# An antibody interface with a HIRAN domain

The target is a HIRAN domain-containing protein from Lactobacillaceae: MPKLSENDPLALMREPNNEFDEHAISVYTTGGLKLGYLPRSNNLILSRLMDEGNLLFGKTKTFHWDGKRLYLVVKVYMRA

The starting antibody Fv is: VH: QVQLVQSGAEVKKPGASVKVSCKASGYTFTDRAIHWVRQAPGQGLEWMGWINPDSGVTNFAQIFQGRVTLTRDTSISTAYMDLNRLKSDDTAVYYCARRLVDEKNLFTSGLDVWGAGTTVTVSS VL: DIQMTQSPSSLSASVGDRVTITCQASQDVGDYVNWYQQQPGKAPKLLIYDTDTLHTGVPSRFSGSGSGTDFTFTISSLQPEDIGTYYCQQTFDLPTFGGGTKLEIK

Predicted structure:
């Protein structure tokens, strides 16, 4: 079971050329491990903000490990 | 045996660019982020950025934004660091290093395997 | 960026001495602090990650402690092969290194 803490920083990376979702935003640890993607239902406005040049980042909120997959809830922030 | 083998020393003039390679062996190249760290003569270590070799996604220290490009070729397990608009204070040893994996903590980011370094000298 | 202030910048000690090096982070980094040794002419070598976890093959005389902003690296009994420069690194946010501590054996 992986160790996770609340409020750990996450890098959010825009993938405008993603074959499956033109609004895709991938989530990484600060050291470069890919954790997954923000949900498609939540990424339209966020992707537009990123495409306009805003710097977005995430923090861990909650997590659940079911023995095979990590389910991670993230908070999304914009740097002022 | 896990290894990162870097390309040889480079001598460049100001304004030029340099491309340093880092060939991985002894593990699955796409499983671990590759970080780039440089060290000017007599100075400390300076983190430059990482590349995820599976996705190709990169992230950089702010001072290198716009000057550094990190790429990889997964068919030959090789990462590349390209630094442009070279200045004399870019004279340094450039290291590639592999992100450590600890199954108990996915956020662990120690650098467990290092290349031997590539000396880049920028002089007029 | 998070700054890591490492002290002292240099020190000299005898074989058998207890050596202590500190790092202070400019903000709370949890336990995401690593320690490296760089011997002259060589690449850095990971000793300790996540504050207090010994990397595989590292002798038990090396240890780390701390949390939040204040971190300590200790060599319990200095050996001749421990010569080199020691660096802390935080990895909570974009990684940054401390300025280094040059350790000499007298």
């Amino acid at each position: 079971m992986p160790k996770l803490s609340e409020n750990d920083p996450l890098a959010l990376m825009r993938e405008p050329n993603n074959e499956f979702d033109e609004h895709a935003i991938s989530v990484y640890t600060t050291g470069g491990l890919k954790l997954g993607y923000l949900p498609r239902s939540n990424n339209l406005i966020l992707s537009r903000l990123m495409d306009e040049g805003n710097l977005l980042f995430g923090k861990t909120k909650t997590f659940h490990w079911d023995g095979k997959r990590l389910y991670l809830v993230v908070k999304v922030y914009m740097r002022a | 045996q896990v290894q990162l083998v870097q390309s040889g020393a480079e001598v460049k003039k100001p304004g030029a660019s340099v491309k340093v390679s880092c060939k991985a062996s002894g593990y699955t190249f796409t499983d671990r982020a590759i970080h780039w760290v440089r060290q000017a003569p007599g100075q400390g270590l300076e983190w430059m950025g990482w590349i995820n070799p599976d996705s190709g996604v990169t992230n950089f220290a702010q001072i290198f934004q716009g000057r550094v490009t990190l790429t990889r070729d997964t068919s030959i397990s090789t990462a590349y660091m390209d630094l442009n608009r070279l200045k004399s204070d870019d004279t340094a040893v450039y290291y590639c290093a592999r992100r450590l994996v600890d199954e108990k903590n996915l956020f662990t980011s120690g650098l467990d395997v290092w290349g031997a370094g590539t000396t880049v000298t920028v002089s007029s | 960026d998070i700054q890591m202030t490492q002290s002292p910048s240099s020190l000299s000690a005898s074989v058998g001495d207890r050596v202590t090096i500190t790092c202070q982070a400019s903000q709370d980094v949890g336990d995401y602090v690593n320690w490296y040794q760089q011997q002259p002419g060589k690449a850095p070598k990971l000793l300790i990650y996540d504050t207090d976890t010994l990397h595989t093959g590292v002798p038990s005389r090396f240890s780390g402690s701390g949390s939040g902003t204040d971190f300590t690296f200790t060599i319990s009994s200095l050996q001749p092969e421990d010569i080199g420069t020691y660096y802390c690194q935080q990895t909570f946010d974009l990684p940054t290194f401390g300025g280094g501590t040059k350790l000499e054996i007298k």

The site spans the target's N-terminal residues K3 to L10 and the hairpin from Y28 to L35. CDR-H1 and CDR-H2 meet the hairpin, CDR-L1 meets the N-terminal segment, and CDR-H3 and CDR-L3 reach both. Binder residues are marked VH or VL, and all others are the target's. Numbering is sequential along each chain. All structures and binding outcomes are computed, with no experiment behind them.

## CDR-H2 and the light-chain loops

With VH S55R and VL D93S, the first candidate is predicted to bind about as tightly as the starting design, which remains the current lead. VH R55 trades a hydrogen bond to Y28 for salt bridges with E15 and E19, but approaches the positive K34, so gain and cost may cancel. VL S93 adds a backbone hydrogen bond to T30.

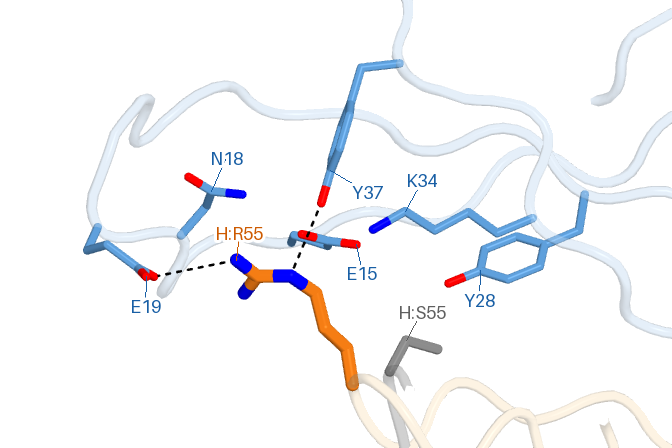
VH S55R near target E15, E19, Y28 and K34, with the old side chain gray, the new one orange and target residues blue. Only one of the repeated predictions is pictured each time, with dashes for its possible hydrogen bonds; the text counts only contacts that most of the models share.

Engineered into the current lead, VH S55R, VH L106P and VL F92Y roughly preserve predicted binding and are not kept. VH R55 again pairs with E15, and the hydroxyl-bearing VL Y92 adds a hydrogen bond to the N7 backbone. However, VH P106 leaves L33 for F63 and W65, and VH K104 loses its backbone bond to K3.

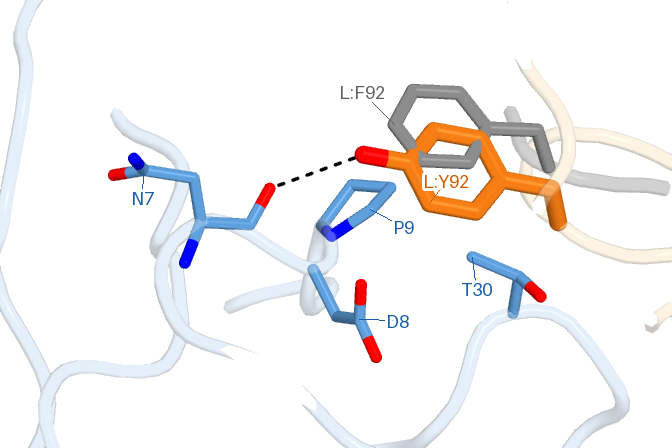
VL F92Y beside target N7, D8, P9 and T30.

Under VH L106K, VL Y32H and VL D93Y, the interface is expected to become far weaker, and no reliable pose emerges. Placing a charge where leucine meets the hydrophobic L33 may be costly, as may removing the tyrosine that bonds to D8.

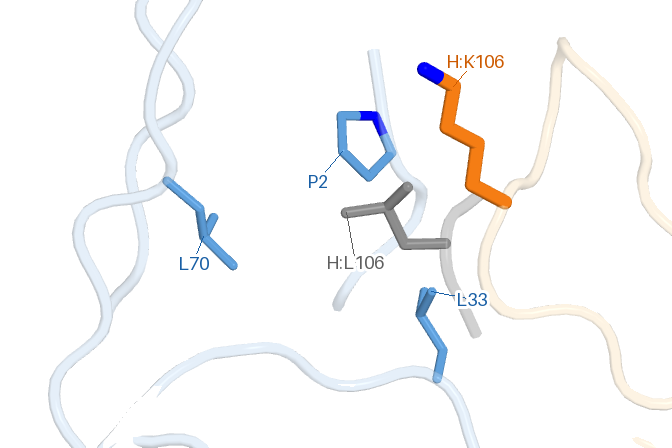
VH L106K near target P2, L33 and L70.

With VH N105Q, VL F92Y and VL P95I, the modelled binder holds the target more tightly and becomes the current lead. VL Y92 bonds to the N7 backbone, and VH S109 gains a bond to the G31 backbone. VH Q105 gives up contact with K3, while VL I95, like the proline, only grazes T30. No single replacement can be credited.

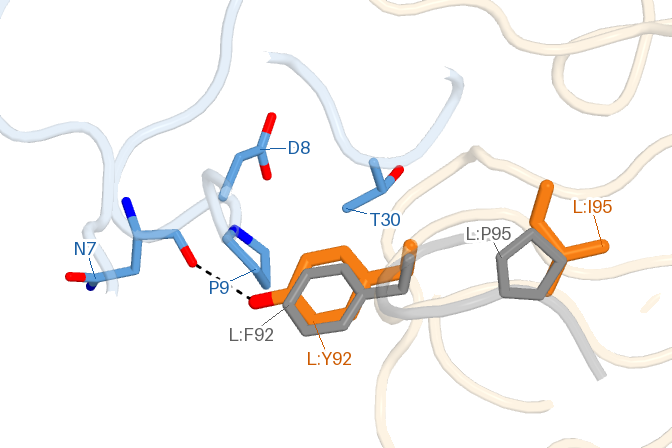
VL F92Y and VL P95I beside target N7, D8, P9 and T30.

## The hairpin and the D8 strand

Introduced together, VH W50T and VH T58M greatly loosen predicted binding, leaving no dependable pose. VH W50 lies across Y28 and T30 to G32 and hydrogen-bonds to the T30 backbone. Threonine cannot cover that surface, which probably matters more than the change at the peripheral VH 58.

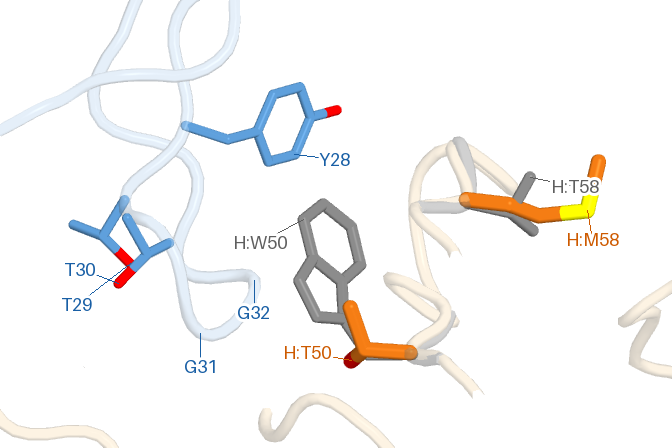
VH W50T and VH T58M, laid onto the lead's pose near target Y28 to G32.

Under VH N52D and VL Y92R, the computed interface becomes stronger, and this candidate takes over as the current lead. VH D52 exchanges a bond to the G32 backbone for one to Y28, whose hydroxyl suits a carboxylate. VL R92 keeps the N7 bond and adds a salt bridge with D8 and a backbone bond to T30.

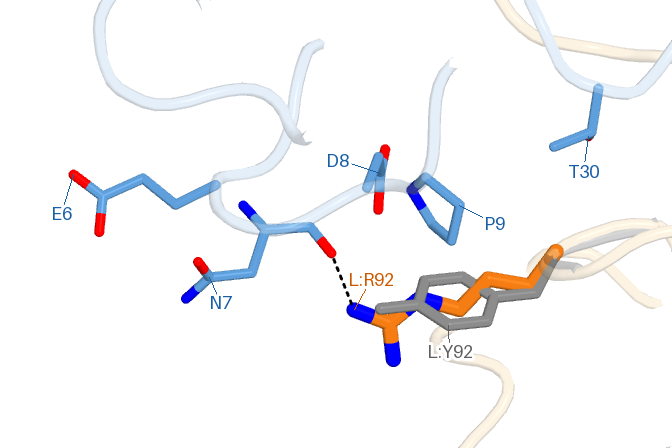
VL Y92R beside target E6 to P9 and T30.

With VH K104L and VL R92F, the binder is predicted to bind about as tightly, so the lead stands. VH 104 bonds to K3 through its backbone, which leucine does equally well. VL F92 substitutes packing against D8 and P9 for the arginine's polar contacts, suggesting that the salt bridge is not essential.

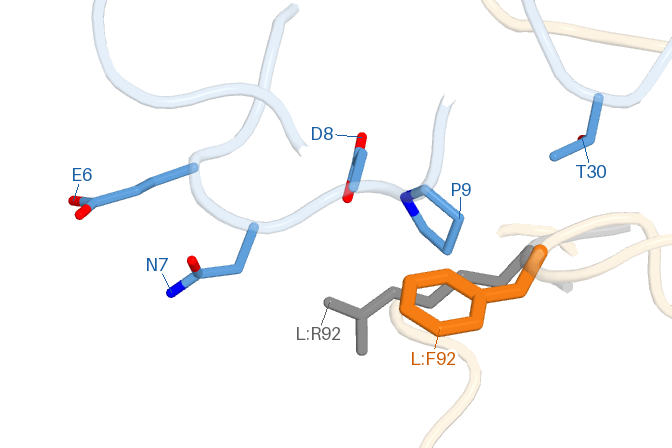
VL R92F beside target E6 to P9 and T30.

## CDR-H3, CDR-L1 and their neighbours

Built into the current lead, VH A33V, VH F107Y and VL L94T loosen predicted binding. VH F107 sits among L4, D8, L10, T29, L35 and T60. Tyrosine gains hydrogen bonds to T30 and the P9 backbone but leaves L10, L35 and T60, perhaps because its hydroxyl draws the ring out of this largely hydrophobic pocket. The other replacements keep their previous contacts.

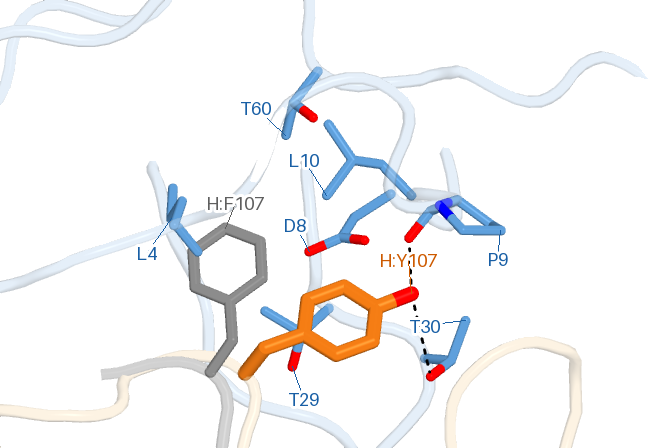
VH F107Y among target L4, D8, P9, L10, T29, T30 and T60.

Under VH S55N and VL Y32N, the interface is expected to weaken. VH N55 bonds to Y28 as serine does, but VL N32 loses both the hydrogen bond and the packing that tyrosine offers D8. The shorter side chain probably cannot reach, and contacts gained on VH do not compensate.

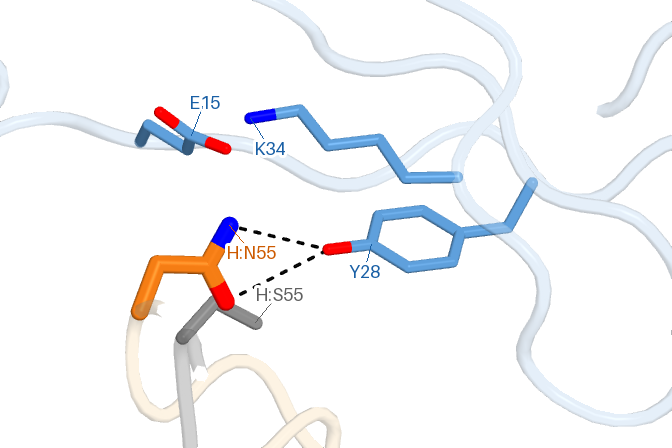
VH S55N near target E15, Y28 and K34.

With VL D31Y and VL Y32Q, the binder appears in the model to bind less tightly. VL Y31 gives up a salt bridge with K3 for packing and a bond to its backbone, although VL D52 now pairs with that lysine. VL Q32 scarcely reaches D8, and VH F107 also loses touch with it, again pointing to the value of VL Y32.

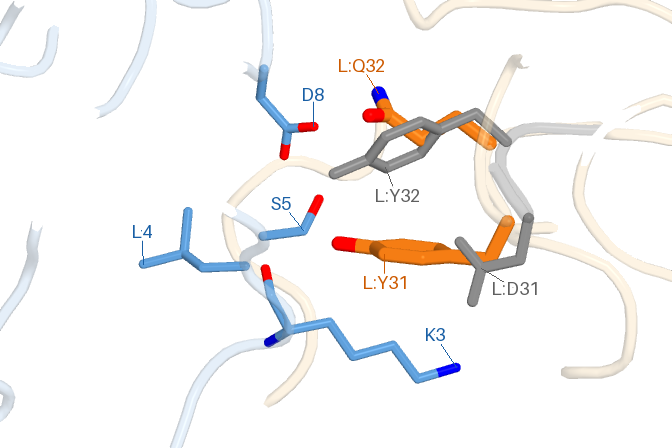
VL D31Y and VL Y32Q near target K3, L4, S5 and D8.

Combined in one candidate, VH W50S, VH L106Y and VH F107K sharply loosen predicted binding, and no convincing pose remains. They remove the tryptophan covering the hairpin, enlarge the residue against P2 and L33, and put a charge where phenylalanine meets leucines. Any of these could contribute.

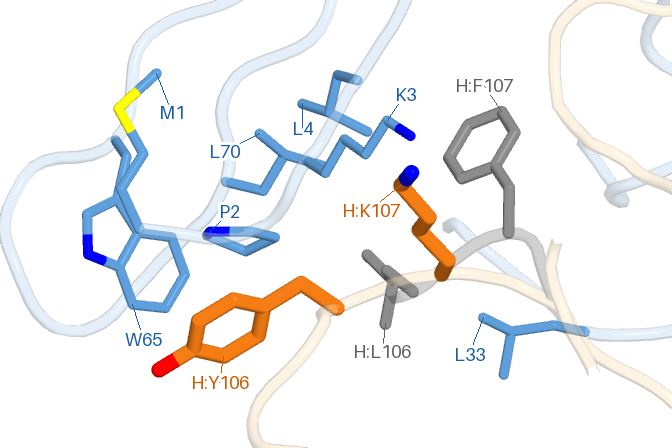
VH L106Y and VH F107K, laid onto the lead's pose near target P2, L4, L33, W65 and L70.

Under VH N59H, VH L106F and VL R92S, the modelled interface becomes weaker. VH H59 still rests on M13, while the bulkier VH F106 leaves L33 for W65 and L70. VL S92 loses the arginine's bonds without supplying a ring to pack in their place. A new salt bridge from VL D93 to R79 does not make up the difference.

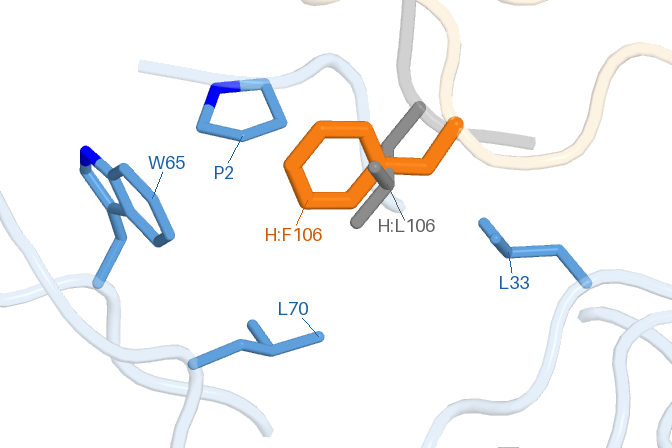
VH L106F near target P2, L33, W65 and L70.

## Around Y28 and the N-terminal segment

With VH H35Y and VH D52E, the binder is predicted to bind less tightly. VH Y35 retains histidine's contacts with G31, but VH E52 loses the hydrogen bond to Y28, possibly because its extra methylene misplaces the carboxylate. Contacts of VH N59 with M13 and VL T91 with T30 also disappear.

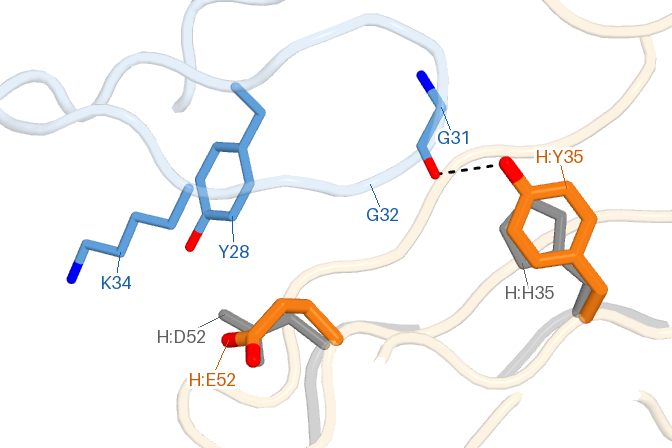
VH D52E and VH H35Y near target Y28, G31, G32 and K34.

Engineered into the current lead, VH S55R and VL G30N tighten predicted binding, and both are carried forward. VH R55 pairs with E15, still close to K34. VL N30 hydrogen-bonds to S5 and D8 where glycine makes no lasting contact. VL Y32 also gains a bond to the S5 backbone, and VH R99 one to the G31 backbone. Since earlier candidates with VH S55R bring no gain, the asparagine is the likelier contributor, though it is never tested alone.

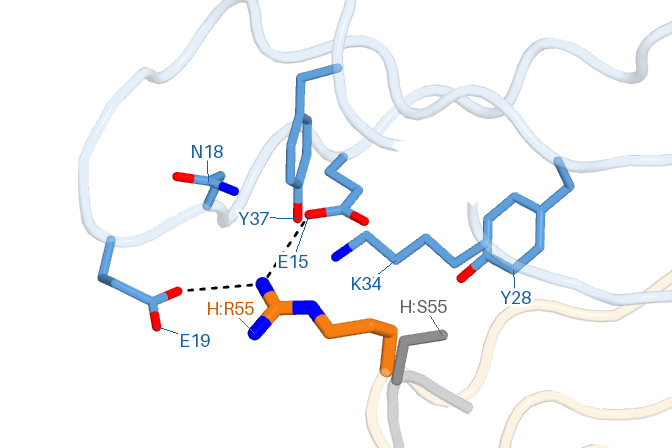
VH S55R near target E15, E19, Y28 and K34.

Under VH A33Y and VL R92V, the interface is expected to become much weaker, with no trustworthy pose. The small VH A33 lies directly against G32, where a tyrosine may not fit. Valine at VL 92 cannot reproduce arginine's salt bridge with D8 or its reach to the E6 and N7 backbone.

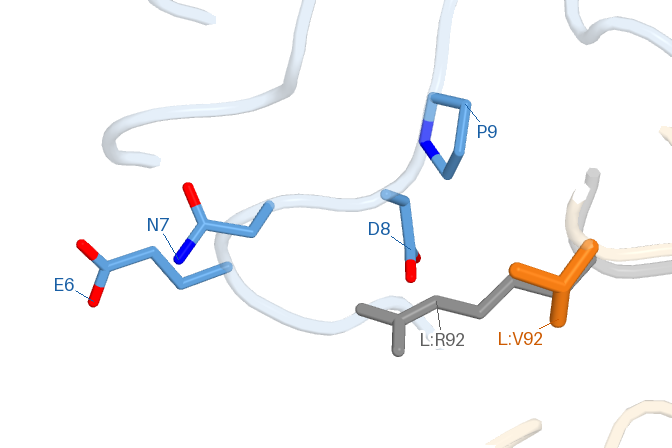
VL R92V, laid onto the lead's pose beside target E6, N7, D8 and P9.

With VH D52N and VH L106Q, the binder is predicted to bind far less tightly. VH N52 returns to the G32 backbone and loses the hydrogen bond to Y28. The polar VH Q106 abandons P2 and L33 for W65, VH F107 shifts, and the bonds from VH R99 to G31 and VH K104 to K3 are lost. Because earlier leads tolerate VH N52, disruption of CDR-H3 is the more plausible cause.

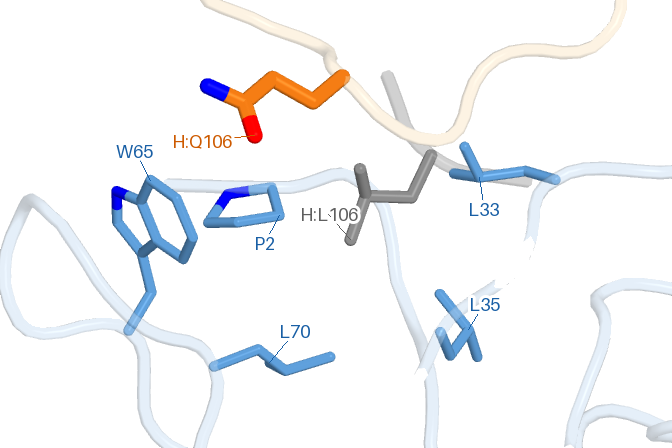
VH L106Q near target P2, L33, L35, W65 and L70.

## What the target favors

The best design carries VH N52D, S55R and N105Q with VL G30N, F92R and P95I, and its predicted binding is far better than the start's: VH: QVQLVQSGAEVKKPGASVKVSCKASGYTFTDRAIHWVRQAPGQGLEWMGWIDPDRGVTNFAQIFQGRVTLTRDTSISTAYMDLNRLKSDDTAVYYCARRLVDEKQLFTSGLDVWGAGTTVTVSS VL: DIQMTQSPSSLSASVGDRVTITCQASQDVNDYVNWYQQQPGKAPKLLIYDTDTLHTGVPSRFSGSGSGTDFTFTISSLQPEDIGTYYCQQTRDLITFGGGTKLEIK

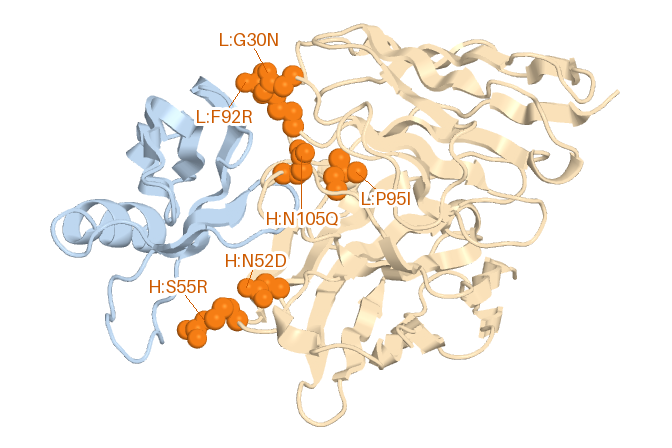
The final complex, with the target pale blue, the binder pale orange and the changed side chains as orange spheres.

Every candidate combines replacements, so lessons about single positions are inferences. At the hairpin, the predictions favor the broad ring of VH W50, a small residue at VH 33, histidine at VH 35 and aspartate at VH 52 to bond with Y28. VH 55 accommodates an arginine facing E15. In CDR-H3, they favor leucine at VH 106 against P2 and L33, and phenylalanine at VH 107 against L4 and L10.

Along the N-terminal segment, the predictions favor hydrogen-bonding partners for D8: VL N30, VL Y32 and VL R92, although an aromatic ring can also serve at VL 92. An acidic VL 31 complements K3. They disfavor shrinking VH 50, VL 32 or VL 92 to a small side chain, enlarging VH 33, and placing polar or charged groups at VH 106 or VH 107.